A minibinder for a Prochlorococcus DUF4332 protein

A histidine sits among the nonpolar side chains of the binding site on the target, a DUF4332 domain-containing protein from Prochlorococcus. Its ring offers both a flat face for packing and nitrogens for hydrogen bonding. Every structure and binding outcome described here comes from computation, and none from measurement.

Target sequence: MNNKSLLKDLPKNFYQEEKILISNNIKTWDSLLSISDEEINHLIYGSLGSVRNLKRLKCIAYFICTLDIQLNEAALLMHSGLISNKAISRLTPQELVQKTGRFERILRTGRIPIIDLKKAHFLIEKAKKTLLDLPKSY

Starting binder, 78 residues: MSKIEEAYNLHAELEKEVLEAADKSEKYEFQEVLVSYAFFLIKEIKDPEYFIEVLERIANYVDEEFKKMVEKIIKVLQ

Backbone model:
């Protein structure tokens, strides 16, 4: 089991969601991906967690598992409004870079963009491949 | 607790406040996404100067009540 498969090192804004998942023996991105929206609502009911944040973590899990990418890359895709490999597969590399580069332009940290044209080509082709292999739940 | 750790805790509180606001009104949606994504950047930045730079830019995009919280975080880092 490698570090990519473990639910760890999350930003503190997911603290309540992390506690809920761990207490329910959901400790890997693969296991989080396997829970349904109904199960998310059940886990959150009566808790301090947020349905919105738990669904965000599931979206992150989806991208980590299907695209074999890092947590920050998956979070950038999700926060850019790209919630599925189908959505990514419809884009040109330029469109993907434009959508995911908004926050880098706003924040202007001087860092190299996380998703450049080369990475965008790779992600789009991998997203298309996942759709050709017929949908399989995680 | 170090300056970085204290600032990070305060940023988590800011995110919680903006998330609650965004749950009630779509007008906070972009602000909440910006603050939430910045957590992933800040986690990688161990330098107070870069943390402050990110926070100063966030301050330009959030409503006054959140701007005051951002300024508090910047003060901790200075």
């Amino acid at each position: 089991m490698n570090n990519k498969s473990l639910l760890k090192d999350l930003p503190k804004n997911f603290y309540q969601e992390e506690k809920i998942l761990i207490s329910n023996n959901i400790k890997t991105w693969d296991s989080l991906l396997s829970i349904s929206d109904e199960e998310i609502n059940h886990l959150i009911y009566g808790s301090l967690g947020s349905v919105r944040n738990l669904k965000r973590l599931k979206c992150i899990a989806y991208f980590i598992c299907t695209l074999d990418i890092q947590l920050n890359e998956a979070a950038l895709l999700m926060h850019s409004g790209l919630i599925s490999n189908k959505a990514i597969s419809r884009l040109t590399p330029q469109e993907l870079v434009q959508k995911t580069g908004r926050f880098e332009r706003i924040l202007r940290t001087g860092r190299i963009p996380i998703i450049d044209l080369k990475k965008a080509h790779f992600l789009i082709e991998k997203a298309k491949k996942t759709l050709l292999d017929l949908p399989k739940s995680y | 607790m170090s300056k970085i750790e204290e600032a990070y805790n305060l940023h988590a509180e800011l995110e919680k406040e903006v998330l609650e606001a965004a749950d009630k009104s779509e007008k906070y949606e972009f602000q909440e996404v910006l603050v939430s994504y910045a957590f992933f950047l800040i986690k990688e930045i161990k330098d107070p100067e870069y943390f402050i730079e990110v926070l100063e830019r966030i301050a330009n995009y959030v409503d006054e009540e959140f701007k005051k919280m951002v300024e508090k975080i910047i003060k901790v880092l200075q």

The binder's second helix lies across that histidine, H79, and the nearby target residues L76 and F103. Its first helix runs past K12, N13 and R52 of the target, and its third meets the target's I106, L107 and R108. Each round mutates the working design, meaning the best sequence so far, and is judged against it.

Round 1. Under Y8->S and L34->M, predicted affinity for the target goes down. In the first helix, Y8 rests against the target's K12, which serine hardly reaches. In the second, methionine keeps the leucine's contacts with target F103 and I106 but loses L107. Either loss of packing could account for the decline, and the starting sequence remains the working design.

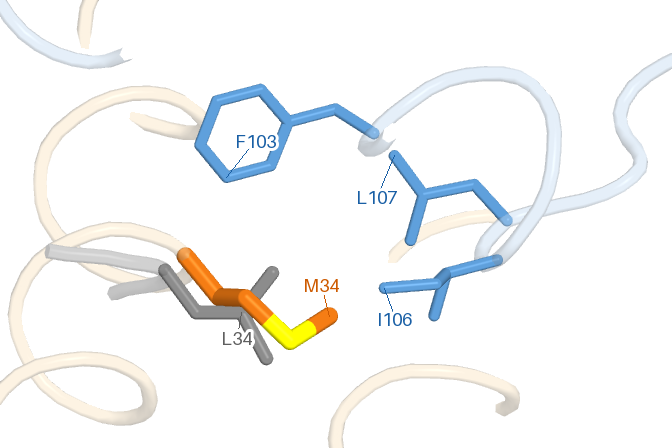
L34->M beside target F103, I106 and L107, with the old side chain in gray, the new one in orange and target residues in blue. Throughout, dashed lines are the polar contacts of just the one model drawn; the text counts only contacts that most of the models share.

Round 2. For the variant with E32->D and L41->I, both in the second helix, computed affinity improves greatly. The shorter aspartate keeps both salt bridges, to target R52 and R56, while isoleucine, like leucine before it, only grazes the target. Binder Y8 gains a hydrogen bond to the target backbone, and binder R57 loses its own. These shifts do not readily explain so large a gain, and neither mutation can be credited alone. Both enter the working design.

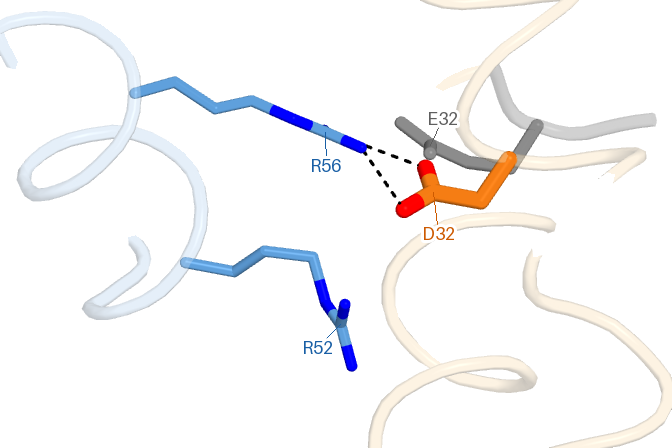
E32->D with target R52 and R56.

Round 3. Variant L19->V is predicted to be strongly affinity-lowering. From the first helix, leucine reaches target S50 and R52, whereas valine reaches only R52. That arginine also loses its hydrogen bond with the backbone of binder A22 and its salt bridge with binder D23. The longer leucine may help to position R52 for these partners, and it is retained.

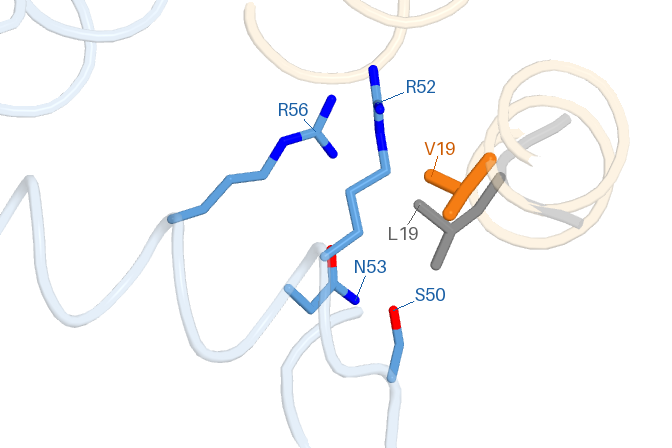
L19->V near target S50, R52, N53 and R56.

Round 4. Y37->L yields a binder expected to grip the target far less firmly than the working design. The tyrosine, in the second helix, lies against target L76, H79 and F103. The variant cannot be placed reliably on the target, so its contacts are unknown. Nonpolar character alone is apparently insufficient here, perhaps because leucine lacks the reach and flat face of the ring. Tyrosine stays.

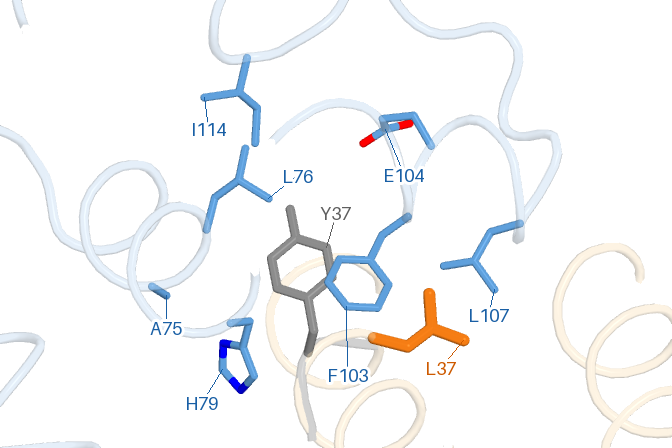
Y37->L laid onto the earlier design's pose, among target residues including L76, H79 and F103.

Round 5. The pairing of D32->E with L34->P is computed to be highly unfavorable for binding. In the working design, D32 pairs with target R52 and R56, and L34 nestles against target F103, I106 and L107. The variant has no dependable bound arrangement. Glutamate made the same salt bridges in the starting design, so suspicion falls mainly on proline, which lacks a backbone amide hydrogen and probably distorts the second helix. Both mutations are dropped.

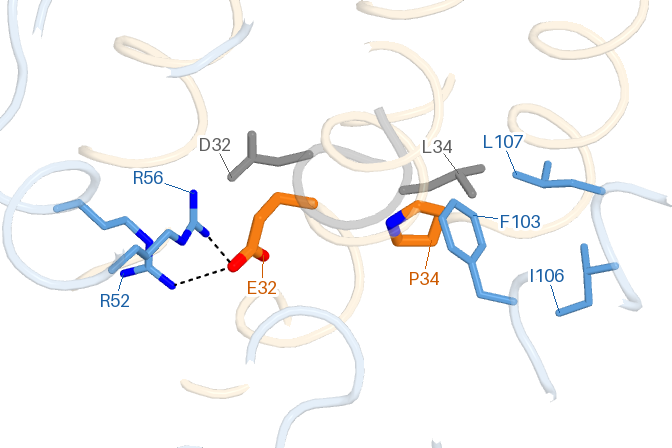
D32->E and L34->P with target R52, R56, F103, I106 and L107.

Round 6. F40->E greatly weakens modelled binding to the target. From the second helix, phenylalanine fits among target P11, F14, L71, A75 and H79, whereas glutamate merely brushes P11 and K12. Binder Y8 and N9 also lose their hold on target K12. A carboxylate is costly to strip of water, and probably cannot replace a ring in this largely nonpolar pocket. F40 is kept.

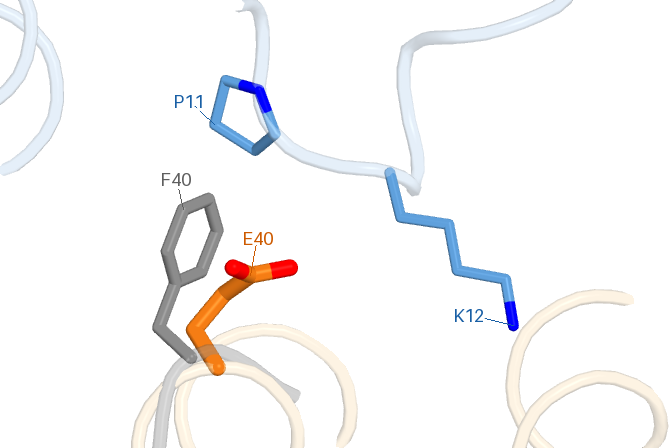
F40->E near target P11 and K12, with the old binder laid onto the new pose.

Round 7. Under E29->H and I58->K, predicted affinity falls steeply. E29, in the second helix, has no lasting contact with the target, while I58, in the third, touches target L107. The variant's placement is too uncertain to assign contacts. Putting a charge at a nonpolar contact is the likelier cause, although the two mutations are not separated. Neither is carried forward.

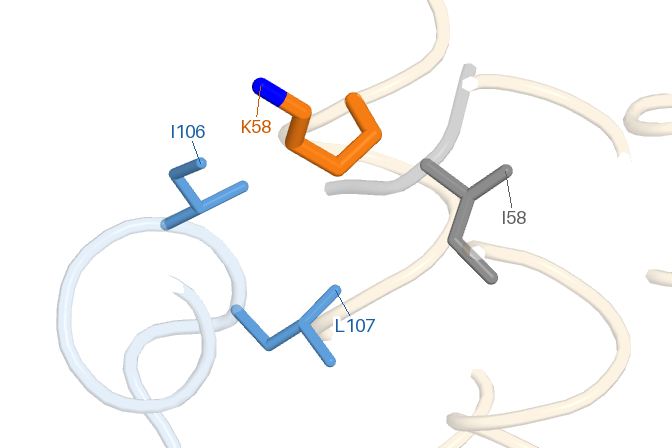
I58->K laid onto the earlier design's pose, beside target I106 and L107.

Round 8. For the E44->I variant, computed affinity declines sharply. This second-helix glutamate only skims target N72, and isoleucine makes fuller contact with it. Elsewhere, binder Y8 loses its hydrogen bond to the backbone of target K12, but other contacts form, so the size of the loss is not explained. E44 pairs with target R111 in the starting model, which suggests surroundings better suited to a polar side chain. Glutamate remains.

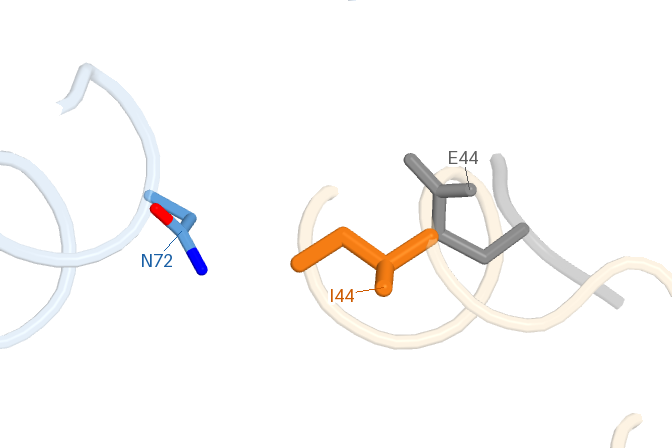
E44->I beside target N72.

Round 9. Variant Y50->T is predicted to be affinity-enhancing. The third-helix tyrosine leans on target T109, while threonine makes no consistent contact. Binder Y37 adds a contact with target A75, and binder F30 loses one with target I106. Removing a bulky peripheral ring may let the central helix settle better, though the evidence is indirect. T50 joins D32 and I41 in the working design.

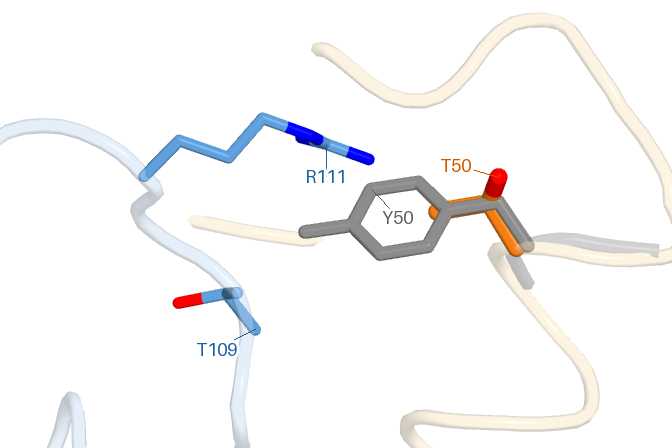
Y50->T near target T109 and R111.

Round 10. Combining Y37->T with Y61->V yields a binder modelled to grip the target much less firmly. Threonine still touches target H79 and F103, but gives up A75, L76 and L107, along with the backbone hydrogen bond to H79. In the third helix, valine loses the contact that Y61 makes with target I106. The outcome agrees with round 4 on the value of a large residue at binder position 37, though both mutations may contribute. Both tyrosines are retained.

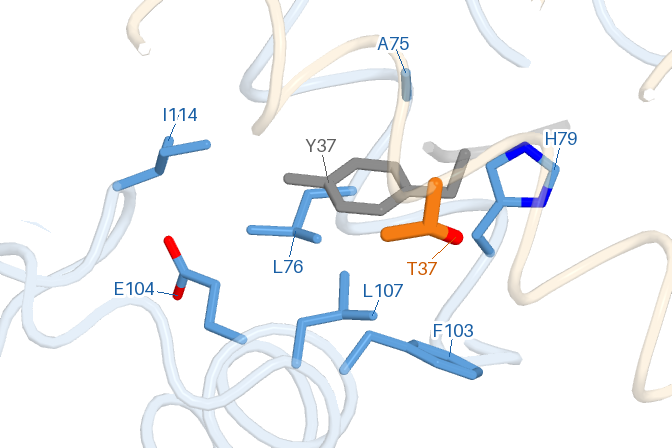
Y37->T among target residues including A75, L76, H79, F103 and L107.

Round 11. I41->T is about neutral for predicted binding. Isoleucine lies just within reach of target L107, and threonine makes closer contact with both L107 and T109 of the target. The added contacts bring no clear benefit, which suggests that this second-helix position accepts a compact side chain whether polar or nonpolar. The working design keeps I41.

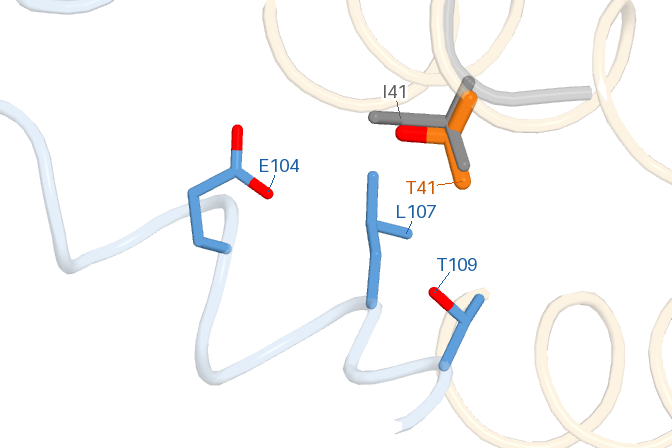
I41->T with target E104, L107 and T109.

Round 12. L19->Q together with Y37->R weakens computed binding. Glutamine leaves target R52 for N13. Arginine preserves packing with target L76, H79 and F103 and forms hydrogen bonds to N72, but loses A75, L107 and the backbone hydrogen bond to H79. The penalty is milder than in rounds 4 and 10, perhaps because a long side chain with a planar tip partly imitates tyrosine. The share of each mutation is unknown, and neither is kept.

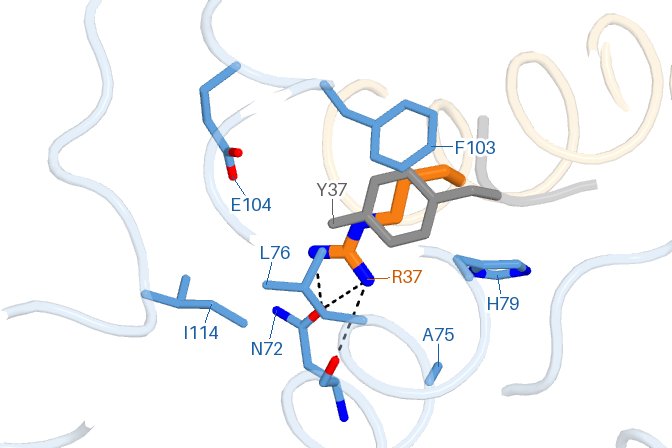
Y37->R among target residues including N72, L76, H79 and F103.

Round 13. Under V33->A, expected affinity for the target goes down. Valine, one helical turn from binder Y37, touches both H79 and F103 of the target, while alanine reaches only F103. The histidine also loses its backbone hydrogen bond with binder Y37 and its contact with binder F40. Valine thus appears to support the wider fit around H79, and it stays.

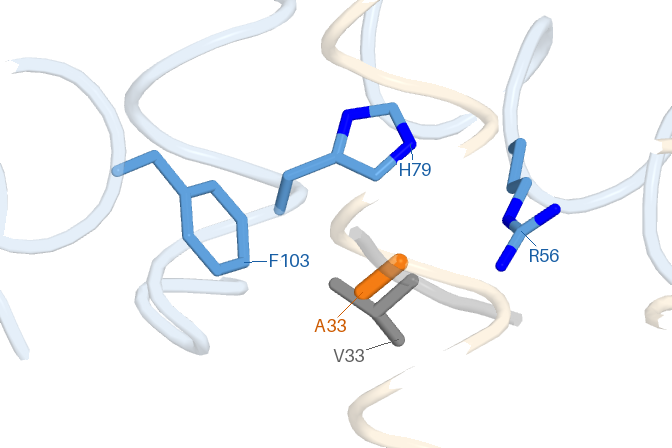
V33->A with target R56, H79 and F103.

Round 14. For the variant carrying I41->F and Y61->A, predicted affinity declines. Phenylalanine extends to target L107 and R111, while alanine loses the tyrosine's contact with target I106. As in round 10, removal of Y61 accompanies a loss, but a poorly accommodated ring at binder position 41 could also be responsible. The working design is unchanged.

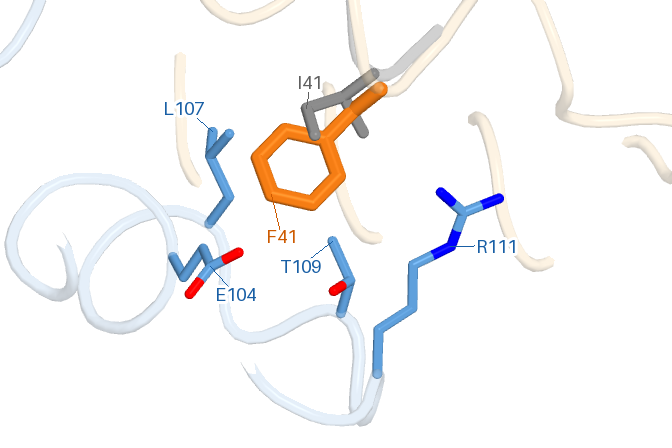
I41->F near target E104, L107, T109 and R111.

Round 15. The variant with E15->A and F39->G is computed to be strongly affinity-enhancing. In the first helix, alanine keeps contact with target N13 but forfeits a salt bridge to target R56. In the second, glycine scarcely meets target P11 and N13, which the phenylalanine covers. Meanwhile binder H11 and A12 come into contact with N13, and binder L19 with target S50. Less bulk plausibly lets the loop bearing N13 sit closer to the first helix. The gain belongs to the pair, and both enter the working design.

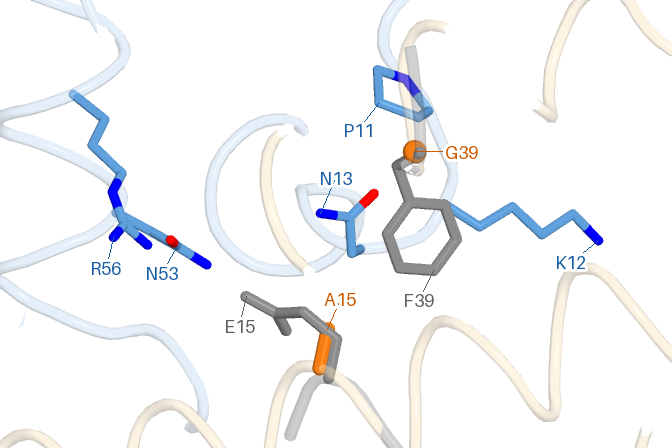
F39->G and E15->A with target P11, K12, N13, N53 and R56.

Round 16. K43->I yields a binder predicted to grip the target about as firmly as the working design. The second-helix lysine lies against target D9 and P11, with hydrogen bonds to the backbone of D9 and to N72. Isoleucine keeps only the P11 contact. Those hydrogen bonds seem to add little net stability, as is common where water competes for the same groups. K43 remains.

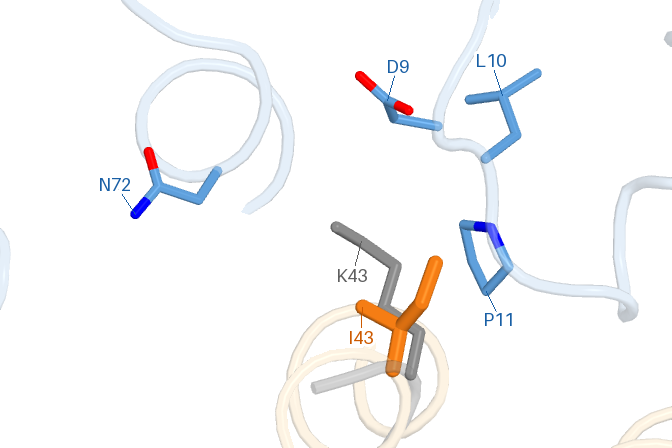
K43->I beside target D9, L10, P11 and N72.

Round 17. N9->E with R57->Y leaves modelled binding essentially unchanged. In the first helix, glutamate replaces a hydrogen bond to target K12 with a salt bridge and packing. In the third, tyrosine preserves contact with target L107 and R108 while removing a positive charge close to R108. Both changes look chemically helpful, so their effects may be small or offset by costs that the contacts do not show. Neither is adopted.

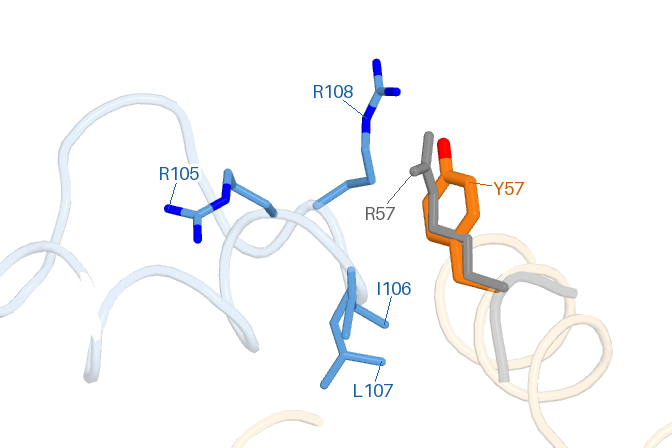
R57->Y with target R105, I106, L107 and R108.

The best design overall is that of round 15, which carries E15->A, E32->D, F39->G, L41->I and Y50->T. It is predicted to bind far better than the starting binder, and its interface is modelled with confidence.

Final sequence: MSKIEEAYNLHAELAKEVLEAADKSEKYEFQDVLVSYAGFIIKEIKDPETFIEVLERIANYVDEEFKKMVEKIIKVLQ

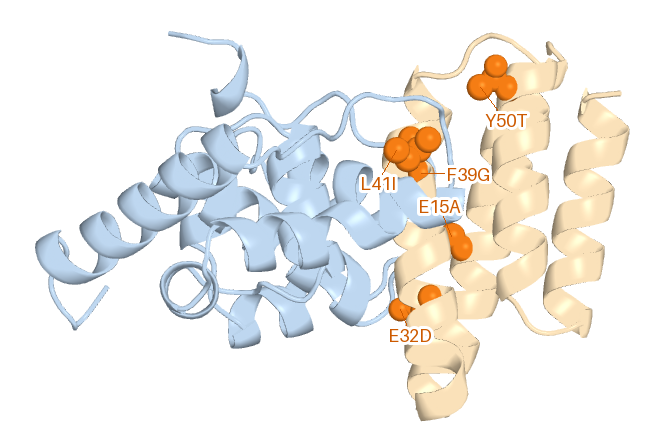
The whole final complex, with the target in pale blue, the binder in pale orange and side chains that differ from the start as orange spheres.

The predictions favor a binder whose second helix surrounds the target's H79 with well-fitted, largely nonpolar side chains: valine at position 33, tyrosine at 37, and phenylalanine at 40, reaching into the pocket of target P11, F14, L71 and A75. Beside this core, they favor a leucine at binder position 19 against target R52, with the acidic D23 and D32 pairing with that arginine, and glutamate over isoleucine at binder position 44. Binder L34, I58 and Y61 cover the target's I106 and L107, although the evidence for these three comes only from paired mutations.

At the margins, the predictions favor less bulk, with threonine at binder position 50 and small residues at 15 and 39 together, while positions 41 and 43 tolerate some variation. They weigh against shortening binder residues 19, 33 or 37, bringing charge to the nonpolar contacts at 40 and probably 58, and placing proline within the second helix.